Side-chain changes in a nanobody directed at ribosomal protein bS6

Target, small ribosomal subunit protein bS6: MPISPQGGEKMLKYEVMVILDAALEEAQKESTIEAVKGIIAQDGEVSNVDVWGTRKLAYPIQKKREGYYAVIEFTASPELPKELDRRLKISENVMRHMIVKKDEK

Starting nanobody (VHH): QVQLVESGGGVVQPGRSLRLSCAASGFIGLGDELGWYRQAPGKQRELVASIAWFIGTTNYADSVKGRFTISRDNSKNTMYLQMNSLKPEDTAVYYCAKLSQRNGERRYYWGQGTQVTVSS

Predicted starting complex, target first:
Amino acid sequence: MPISPQGGEKMLKYEVMVILDAALEEAQKESTIEAVKGIIAQDGEVSNVDVWGTRKLAYPIQKKREGYYAVIEFTASPELPKELDRRLKISENVMRHMIVKKDEK
Amino acid sequence: QVQLVESGGGVVQPGRSLRLSCAASGFIGLGDELGWYRQAPGKQRELVASIAWFIGTTNYADSVKGRFTISRDNSKNTMYLQMNSLKPEDTAVYYCAKLSQRNGERRYYWGQGTQVTVSS
């Protein structure tokens, strides 16, 4: 029996947190977040974006003591988080990021 | 639905120590903060200490700085408050709380509270 491409992988739920330089202009913060959403949209679906705004860092990143935080919820196959991680590591405006898989409980 | 269960409260003499625990069940989001709040009789509930769960940033009320330490163990979804050099004014019900945000709306989730009494 032929196996559908859709039946080969499960869509899983994830969160990504990005921490941007708080001193960036508002337009640059917005475009950076939109770029992250665009990467996800290629092979997944964004379900929620929460901007936490500027928060203090536990320790300096690039000599900064504050960062601009956003958390994006999305669904995707397991390969997308790997690509997202790779893209965020080389993004100039993202000081730090974290990606976690959400539990189903 | 997240549930928060405090433990470790009790009655102690001034100068002694207690360690509170808060076991969280359910999802803790990347931006979430967990914290300890306290409420003494006739007073408003006040923040004691908080920790940004995944990034580790802590915050303390001035009245407890140097005496209390918040920490967490991500593998057990458990937060702790080490309370040293306890004073009678630390007497209160201590609550574990989680602060989350979705669609711009901030929400607090509260535990049931645990009594701490510091008296001679």
């Amino acid at each position: 029996m032929p196996i559908s491409p859709q039946g080969g992988e499960k869509m899983l739920k994830y969160e990504v947190m990005v921490i941007l330089d708080a001193a960036l202009e508002e337009a640059q913060k917005e475009s950076t977040i939109e770029a992250v959403k665009g990467i996800i949209a290629q092979d997944g679906e964004v379900s929620n974006v929460d901007v936490w705004g500027t928060r203090k860092l536990a320790y300096p990143i690039q000599k900064k003591r504050e960062g601009y935080y956003a958390v994006i919820e999305f669904t995707a196959s397991p390969e997308l988080p790997k690509e997202l991680d790779r893209r965020l590591k080389i993004s100039e405006n993202v000081m730090r990021h974290m990606i976690v898989k959400k539990d189903e409980k | 639905q997240v549930q928060l269960v405090e433990s470790g409260g009790g009655v102690v003499q001034p100068g002694r120590s207690l360690r509170l625990s808060c076991a969280a069940s359910g999802f803790i989001g990347l931006g979430d903060e967990l914290g300890w709040y306290r409420q003494a009789p006739g007073k408003q509930r006040e923040l004691v200490a908080s920790i940004a769960w995944f990034i580790g940033t802590t915050n303390y009320a001035d009245s407890v700085k140097g005496r209390f330490t918040i920490s967490r163990d991500n593998s057990k979804n458990t937060m702790y408050l080490q309370m040293n050099s306890l004073k009678p004014e630390d007497t209160a019900v201590y609550y574990c709380a989680k602060l989350s945000q979705r669609n711009g709306e901030r929400r607090y989730y509260w535990g049931q509270g645990t009594q701490v009494t510091v008296s001679s």

The site is a β-sheet face where target M17, W52, V71, M98 and V100 form a hydrophobic patch, bordered by polar E15, N48, D50 and E73. Binder F27 and L30 in CDR1 and F54 and I55 in CDR2 sit on or beside the patch, while CDR3 residues 101 to 104 meet its polar edge. Numbering is sequential along each chain. The structures and binding effects described here, however plausible, are computed predictions and not measurements.

(1) Our model suggests that L to K at position 30 greatly hinders recognition of the target. In CDR1, the leucine lies against target E15, V16, M17, V71, M98 and V100, and its backbone hydrogen-bonds to E15. The variant cannot be placed reliably, probably because burying a charged amine among these mostly nonpolar residues is costly. The starting sequence remains the working design.

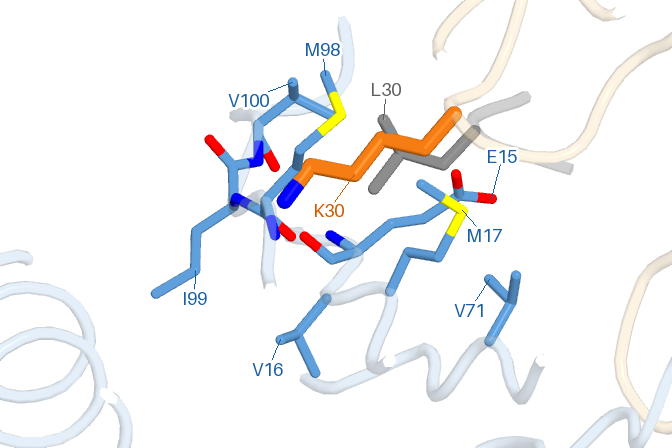
L to K at position 30, overlaid on the earlier pose, with the old side chain gray, the new one orange and target residues, including M17, V71 and M98, blue. These views use one predicted model apiece and draw its polar contacts as dashes; the discussion ignores those that don't recur across predictions.

(2) With G to F at position 56 and R to I at position 102, predicted binding is worse. Binder G56 in CDR2 only grazes target A58, whereas binder R102 in CDR3 rests on target N48 and forms a salt bridge with E73. Isoleucine cannot form that bridge, but with two changes and no dependable pose the cause is unresolved. Neither change is kept.

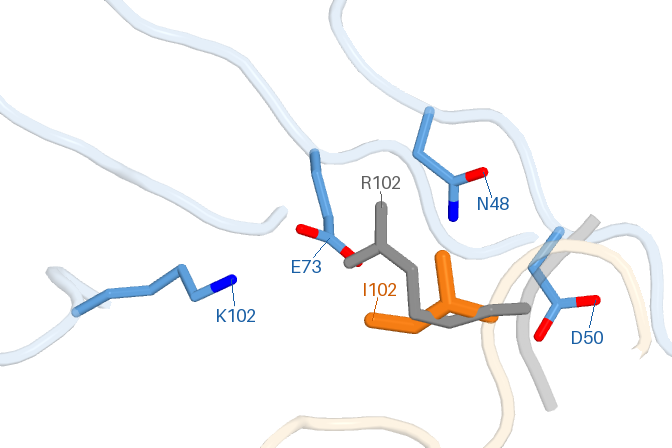
R to I at position 102, with target N48, D50, E73 and K102.

(3) Pairing T to F at position 57 with N to M at position 103 is predicted to be unfavorable. Binder T57 in CDR2 hydrogen-bonds to the backbone of target K56 and A58, and the backbone of binder N103 in CDR3 bonds to target D50. Losing the threonine hydroxyl may matter, although the new pose is uncertain and either change could be responsible. Both are dropped.

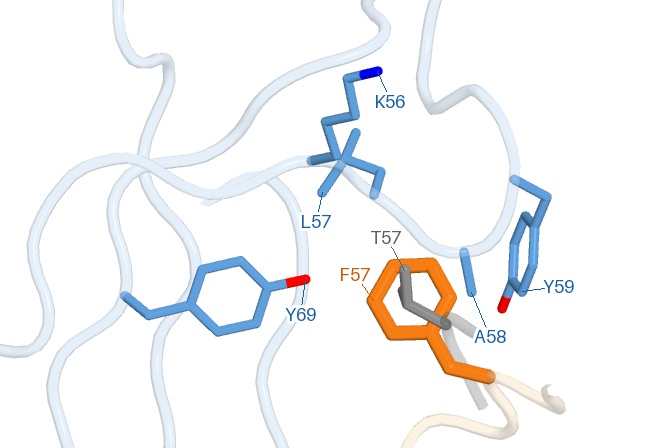
T to F at position 57, with target K56, L57, A58, Y59 and Y69.

(4) The variant with F to Q at position 54 looks, in the model, like neither a better nor a worse binder than the working design. Glutamine keeps this CDR2 position against target M98 and also reaches M17, while binder L30 loses contact with target V71. An aromatic ring therefore seems dispensable here, but the change is not carried forward.

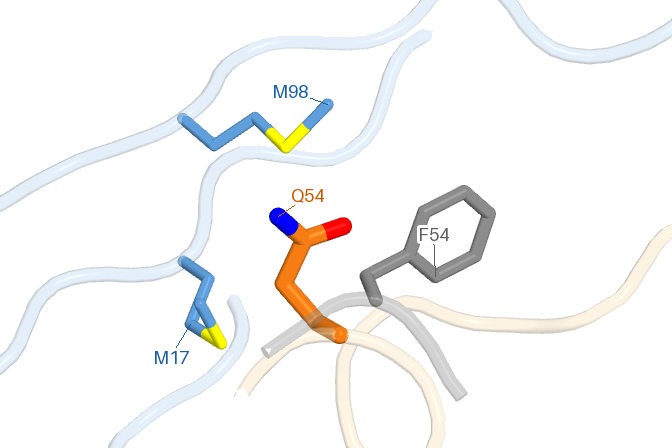
F to Q at position 54, with target M17 and M98.

(5) For G to D at position 31 together with I to Y at position 55, the expected strength of binding shrinks sharply. The backbone of binder G31 in CDR1 hydrogen-bonds to target R55, and binder I55 in CDR2 leans on target M17 and Y69. Aspartate might restrict the loop, or tyrosine might crowd the patch, but no reliable pose distinguishes these possibilities. The working design stands.

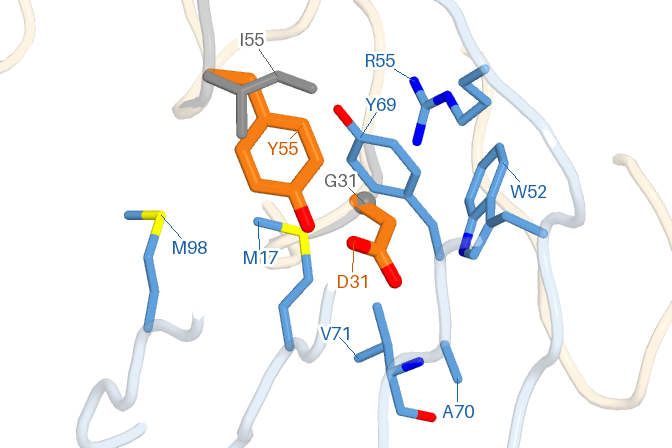
G to D at position 31 and I to Y at position 55, overlaid on the earlier pose, with target residues including M17, R55 and Y69.

(6) Against this target, the variant with N to L at position 103 is a worse predicted binder than the working design. The asparagine bonds to target D50 through its backbone, which leucine could also do, so that contact alone does not explain the loss. The pose is uncertain, but a nonpolar side chain may suit this polar edge poorly. Asparagine stays.

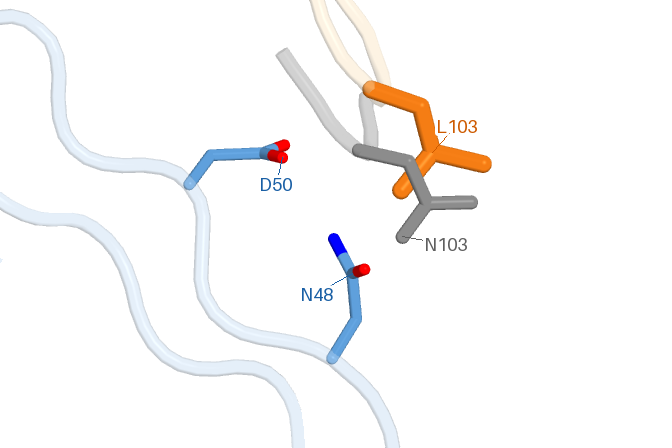
N to L at position 103, with target N48 and D50.

(7) The model suggests that G to I at position 29 severely hinders recognition. This CDR1 glycine merely brushes target E15, yet the variant has no well-defined placement. Glycine may provide clearance or a backbone shape that β-branched isoleucine cannot, and it is retained.

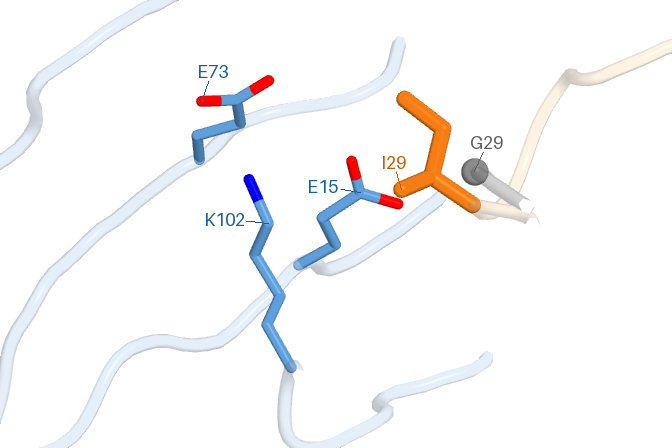
G to I at position 29, overlaid on the earlier pose, with target E15, E73 and K102.

(8) Under L to M at position 30, computed binding is essentially unaffected. Methionine, flexible and nonpolar, keeps the backbone bond to target E15 and all of leucine's neighbors except V16. The pose shifts, so that binder F54 reaches target V100, binder I55 meets target W52, and binder N103 hydrogen-bonds to target N48. In exchange, binder G31 and E33 lose their hydrogen bond and salt bridge to target R55, and binder T57 loses its bond to target K56. These effects appear to cancel, and leucine stays.

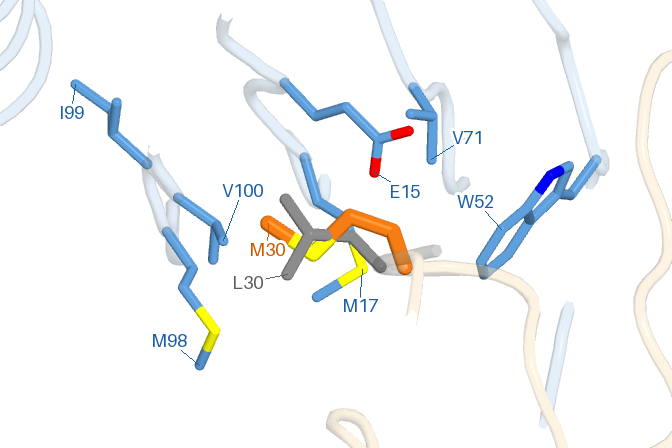
L to M at position 30, with target residues including E15, M17, V71 and M98.

(9) N to R at position 103 is modelled as unfavorable. A positive charge might seem suited to target D50, which the asparagine backbone engages, but no trustworthy pose emerges. Since leucine also fares worse, a compact polar side chain may be the better fit. The change is set aside.

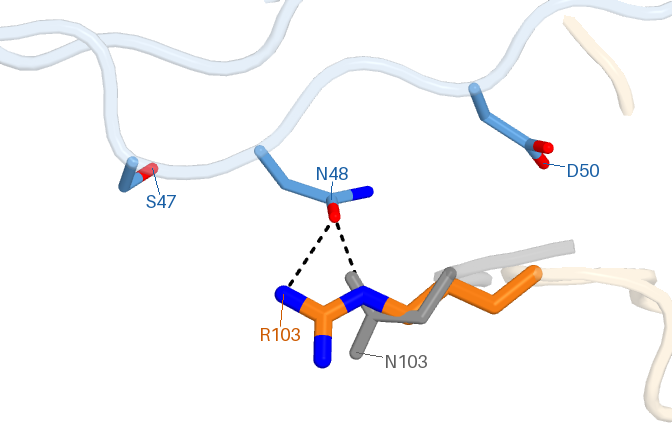
N to R at position 103, with target S47, N48 and D50.

(10) The variant with R to V at position 102 looks like a far worse binder than the working design in the prediction. Short, uncharged valine cannot replace the salt bridge to target E73, and its placement is unresolved. This single change suggests that arginine's reach and charge outweigh any repulsion from nearby target K102. Arginine is kept.

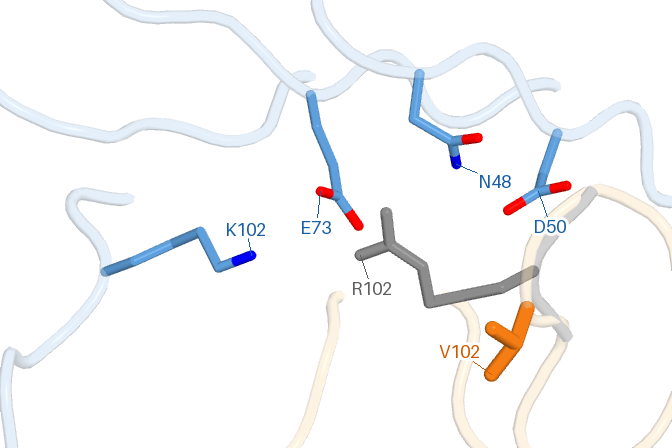
R to V at position 102, overlaid on the earlier pose, with target N48, D50, E73 and K102.

(11) For G to R at position 29, the predicted strength of binding falls. The glycine lies close to acidic target E15, but no dependable pose supports a new salt bridge. The loss is milder than with isoleucine, and both results fit a loop with little room for a side chain here. The working design is unchanged.

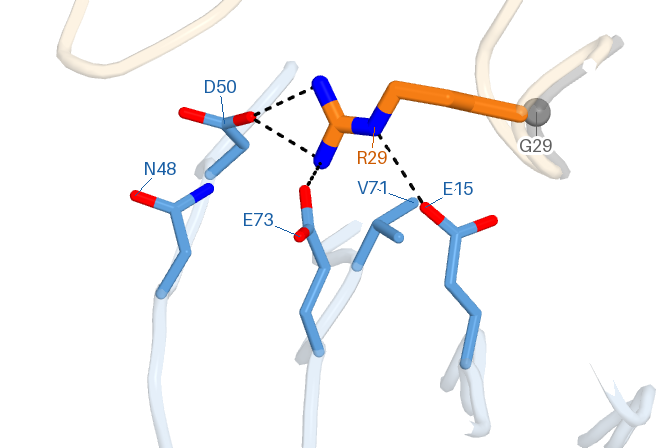
G to R at position 29, with target residues including E15, D50 and E73.

(12) The variant with G to I at position 29 and L to F at position 99 is a much worse predicted binder than the working design. Binder L99 in CDR3 has only marginal contact with target W52, and the new contacts cannot be established. Isoleucine at 29 causes a large loss by itself in variant 7, and phenylalanine evidently does not rescue it. Both changes are discarded.

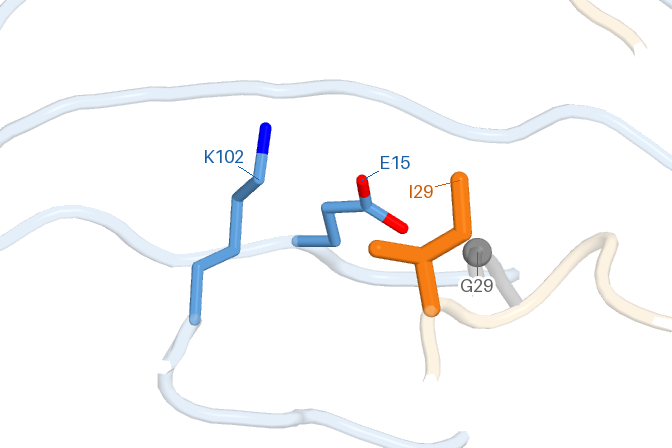
G to I at position 29, with target E15 and K102.

(13) Our model suggests that G to R at position 104 enhances recognition of the target. The glycine backbone in CDR3 bonds to target D50, whereas arginine has no persistent target contact. Elsewhere, binder F27 and F54 gain contact with target V100, and binder R102 settles against target E73. Binder L30 loses target V71, and binder G31 and E33 lose their links to target R55. The contacts do not clearly explain the gain, which may be an indirect effect of loop shape. This variant becomes the working design.

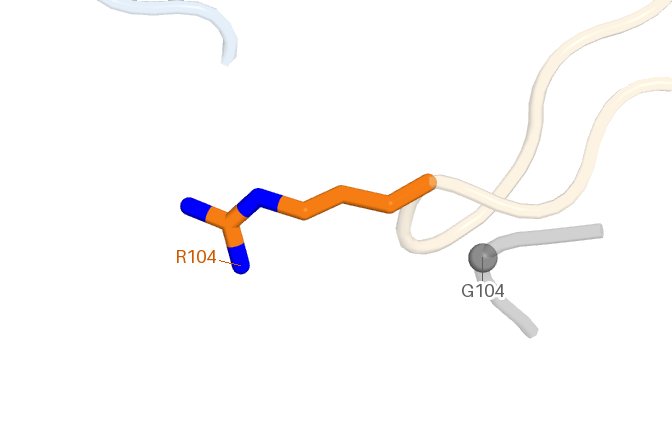
G to R at position 104, with the old binder overlaid on the new pose and no target residue near enough to draw.

(14) With L to F at position 30 and F to W at position 54, predicted binding is far better. Binder F30 keeps the backbone bond to target E15 and all of leucine's current neighbors, and adds target W52 and V71. Binder W54 covers target M98 and V100, as phenylalanine does. The larger rings plausibly fill the hydrophobic patch more completely. Although the added partners belong to position 30, neither change is tested alone, so the credit goes to the pair. Both join the working design.

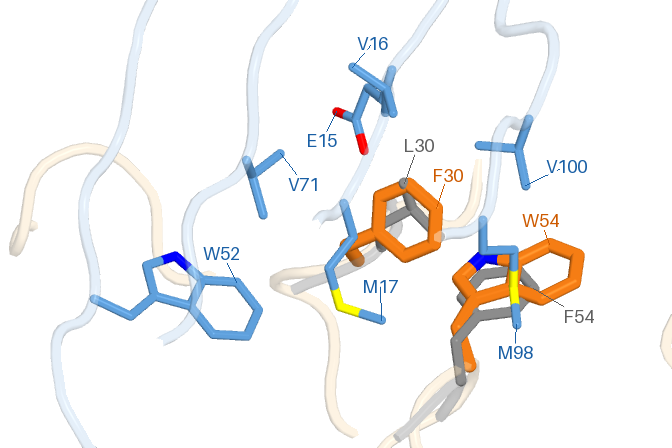
L to F at position 30 and F to W at position 54, with target residues including W52, V71, M98 and V100.

(15) Combining F to Y at position 27 with I to F at position 55 is computed to be unfavorable. Binder Y27 stays against target E15, V100 and K102 and adds a hydrogen bond to E15. Binder F55 keeps target M17 and W52 and adds Y69. However, binder F30 loses its backbone bond to target E15, perhaps because the hydroxyl competes for it or the added bulk moves the loops. Neither change is adopted.

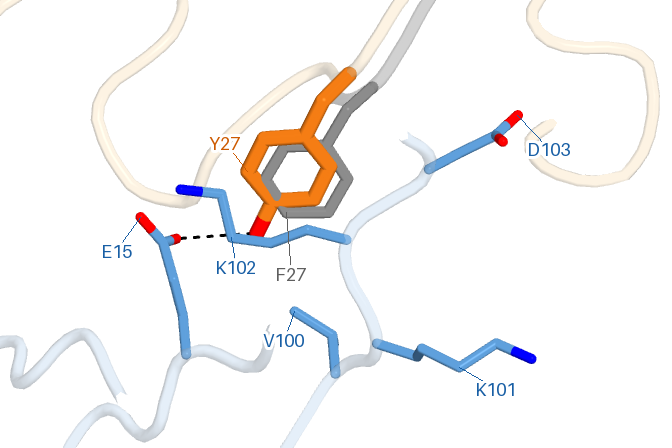
F to Y at position 27, with target residues including E15, V100 and K102.

(16) The variant with F to W at position 30 and R to S at position 102 looks, in the model, like a far worse binder than the working design. It has no reliable pose. Tryptophan may overfill the space that phenylalanine occupies, and serine cannot form the salt bridge to target E73. Given variant 10, losing arginine could suffice, so the effect of tryptophan remains open. Both changes are rejected.

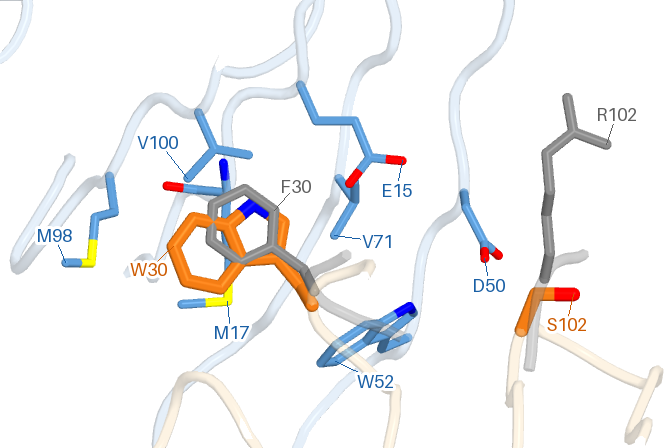
F to W at position 30 and R to S at position 102, with target residues including E15, M17, W52 and V71.

The best design overall is variant 14, which carries F30, W54 and R104. It is predicted to bind far better than the start, with moderate confidence in its modelled interface.

Final sequence: QVQLVESGGGVVQPGRSLRLSCAASGFIGFGDELGWYRQAPGKQRELVASIAWWIGTTNYADSVKGRFTISRDNSKNTMYLQMNSLKPEDTAVYYCAKLSQRNRERRYYWGQGTQVTVSS

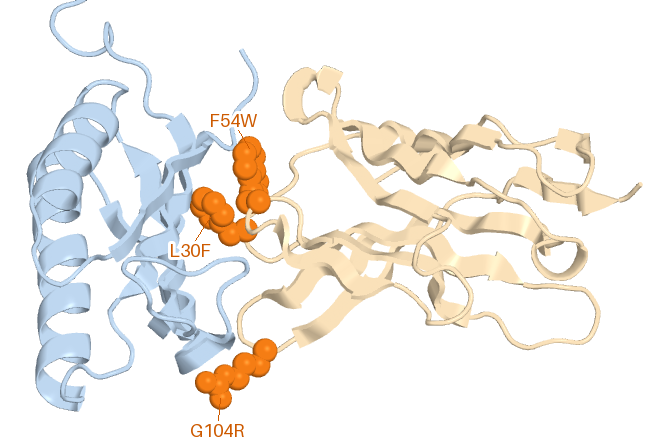
The whole final complex, with the target pale blue, the binder pale orange and side chains that differ from the start as orange spheres.

The predictions favor a binder that covers the target's hydrophobic sheet with nonpolar side chains. Binder position 30 is central, lying among target M17, W52, V71, M98 and V100 while its backbone bonds to E15. Leucine and methionine serve about equally there, and phenylalanine paired with tryptophan at 54 does best. Binder F27 and I55 complete the cover. At the polar edge, the predictions favor binder R102 for its salt bridge to target E73 and binder N103 for its hydrogen bonds to target N48 and D50. Arginine at binder position 104 also helps, apparently indirectly.

They disfavor lysine at binder position 30, bulky replacements for glycine at 29, removal of arginine at 102, and leucine or arginine at 103. The changes at 27, 31, 55, 56, 57 and 99 occur only in unfavorable pairs, so the evidence against each is weaker.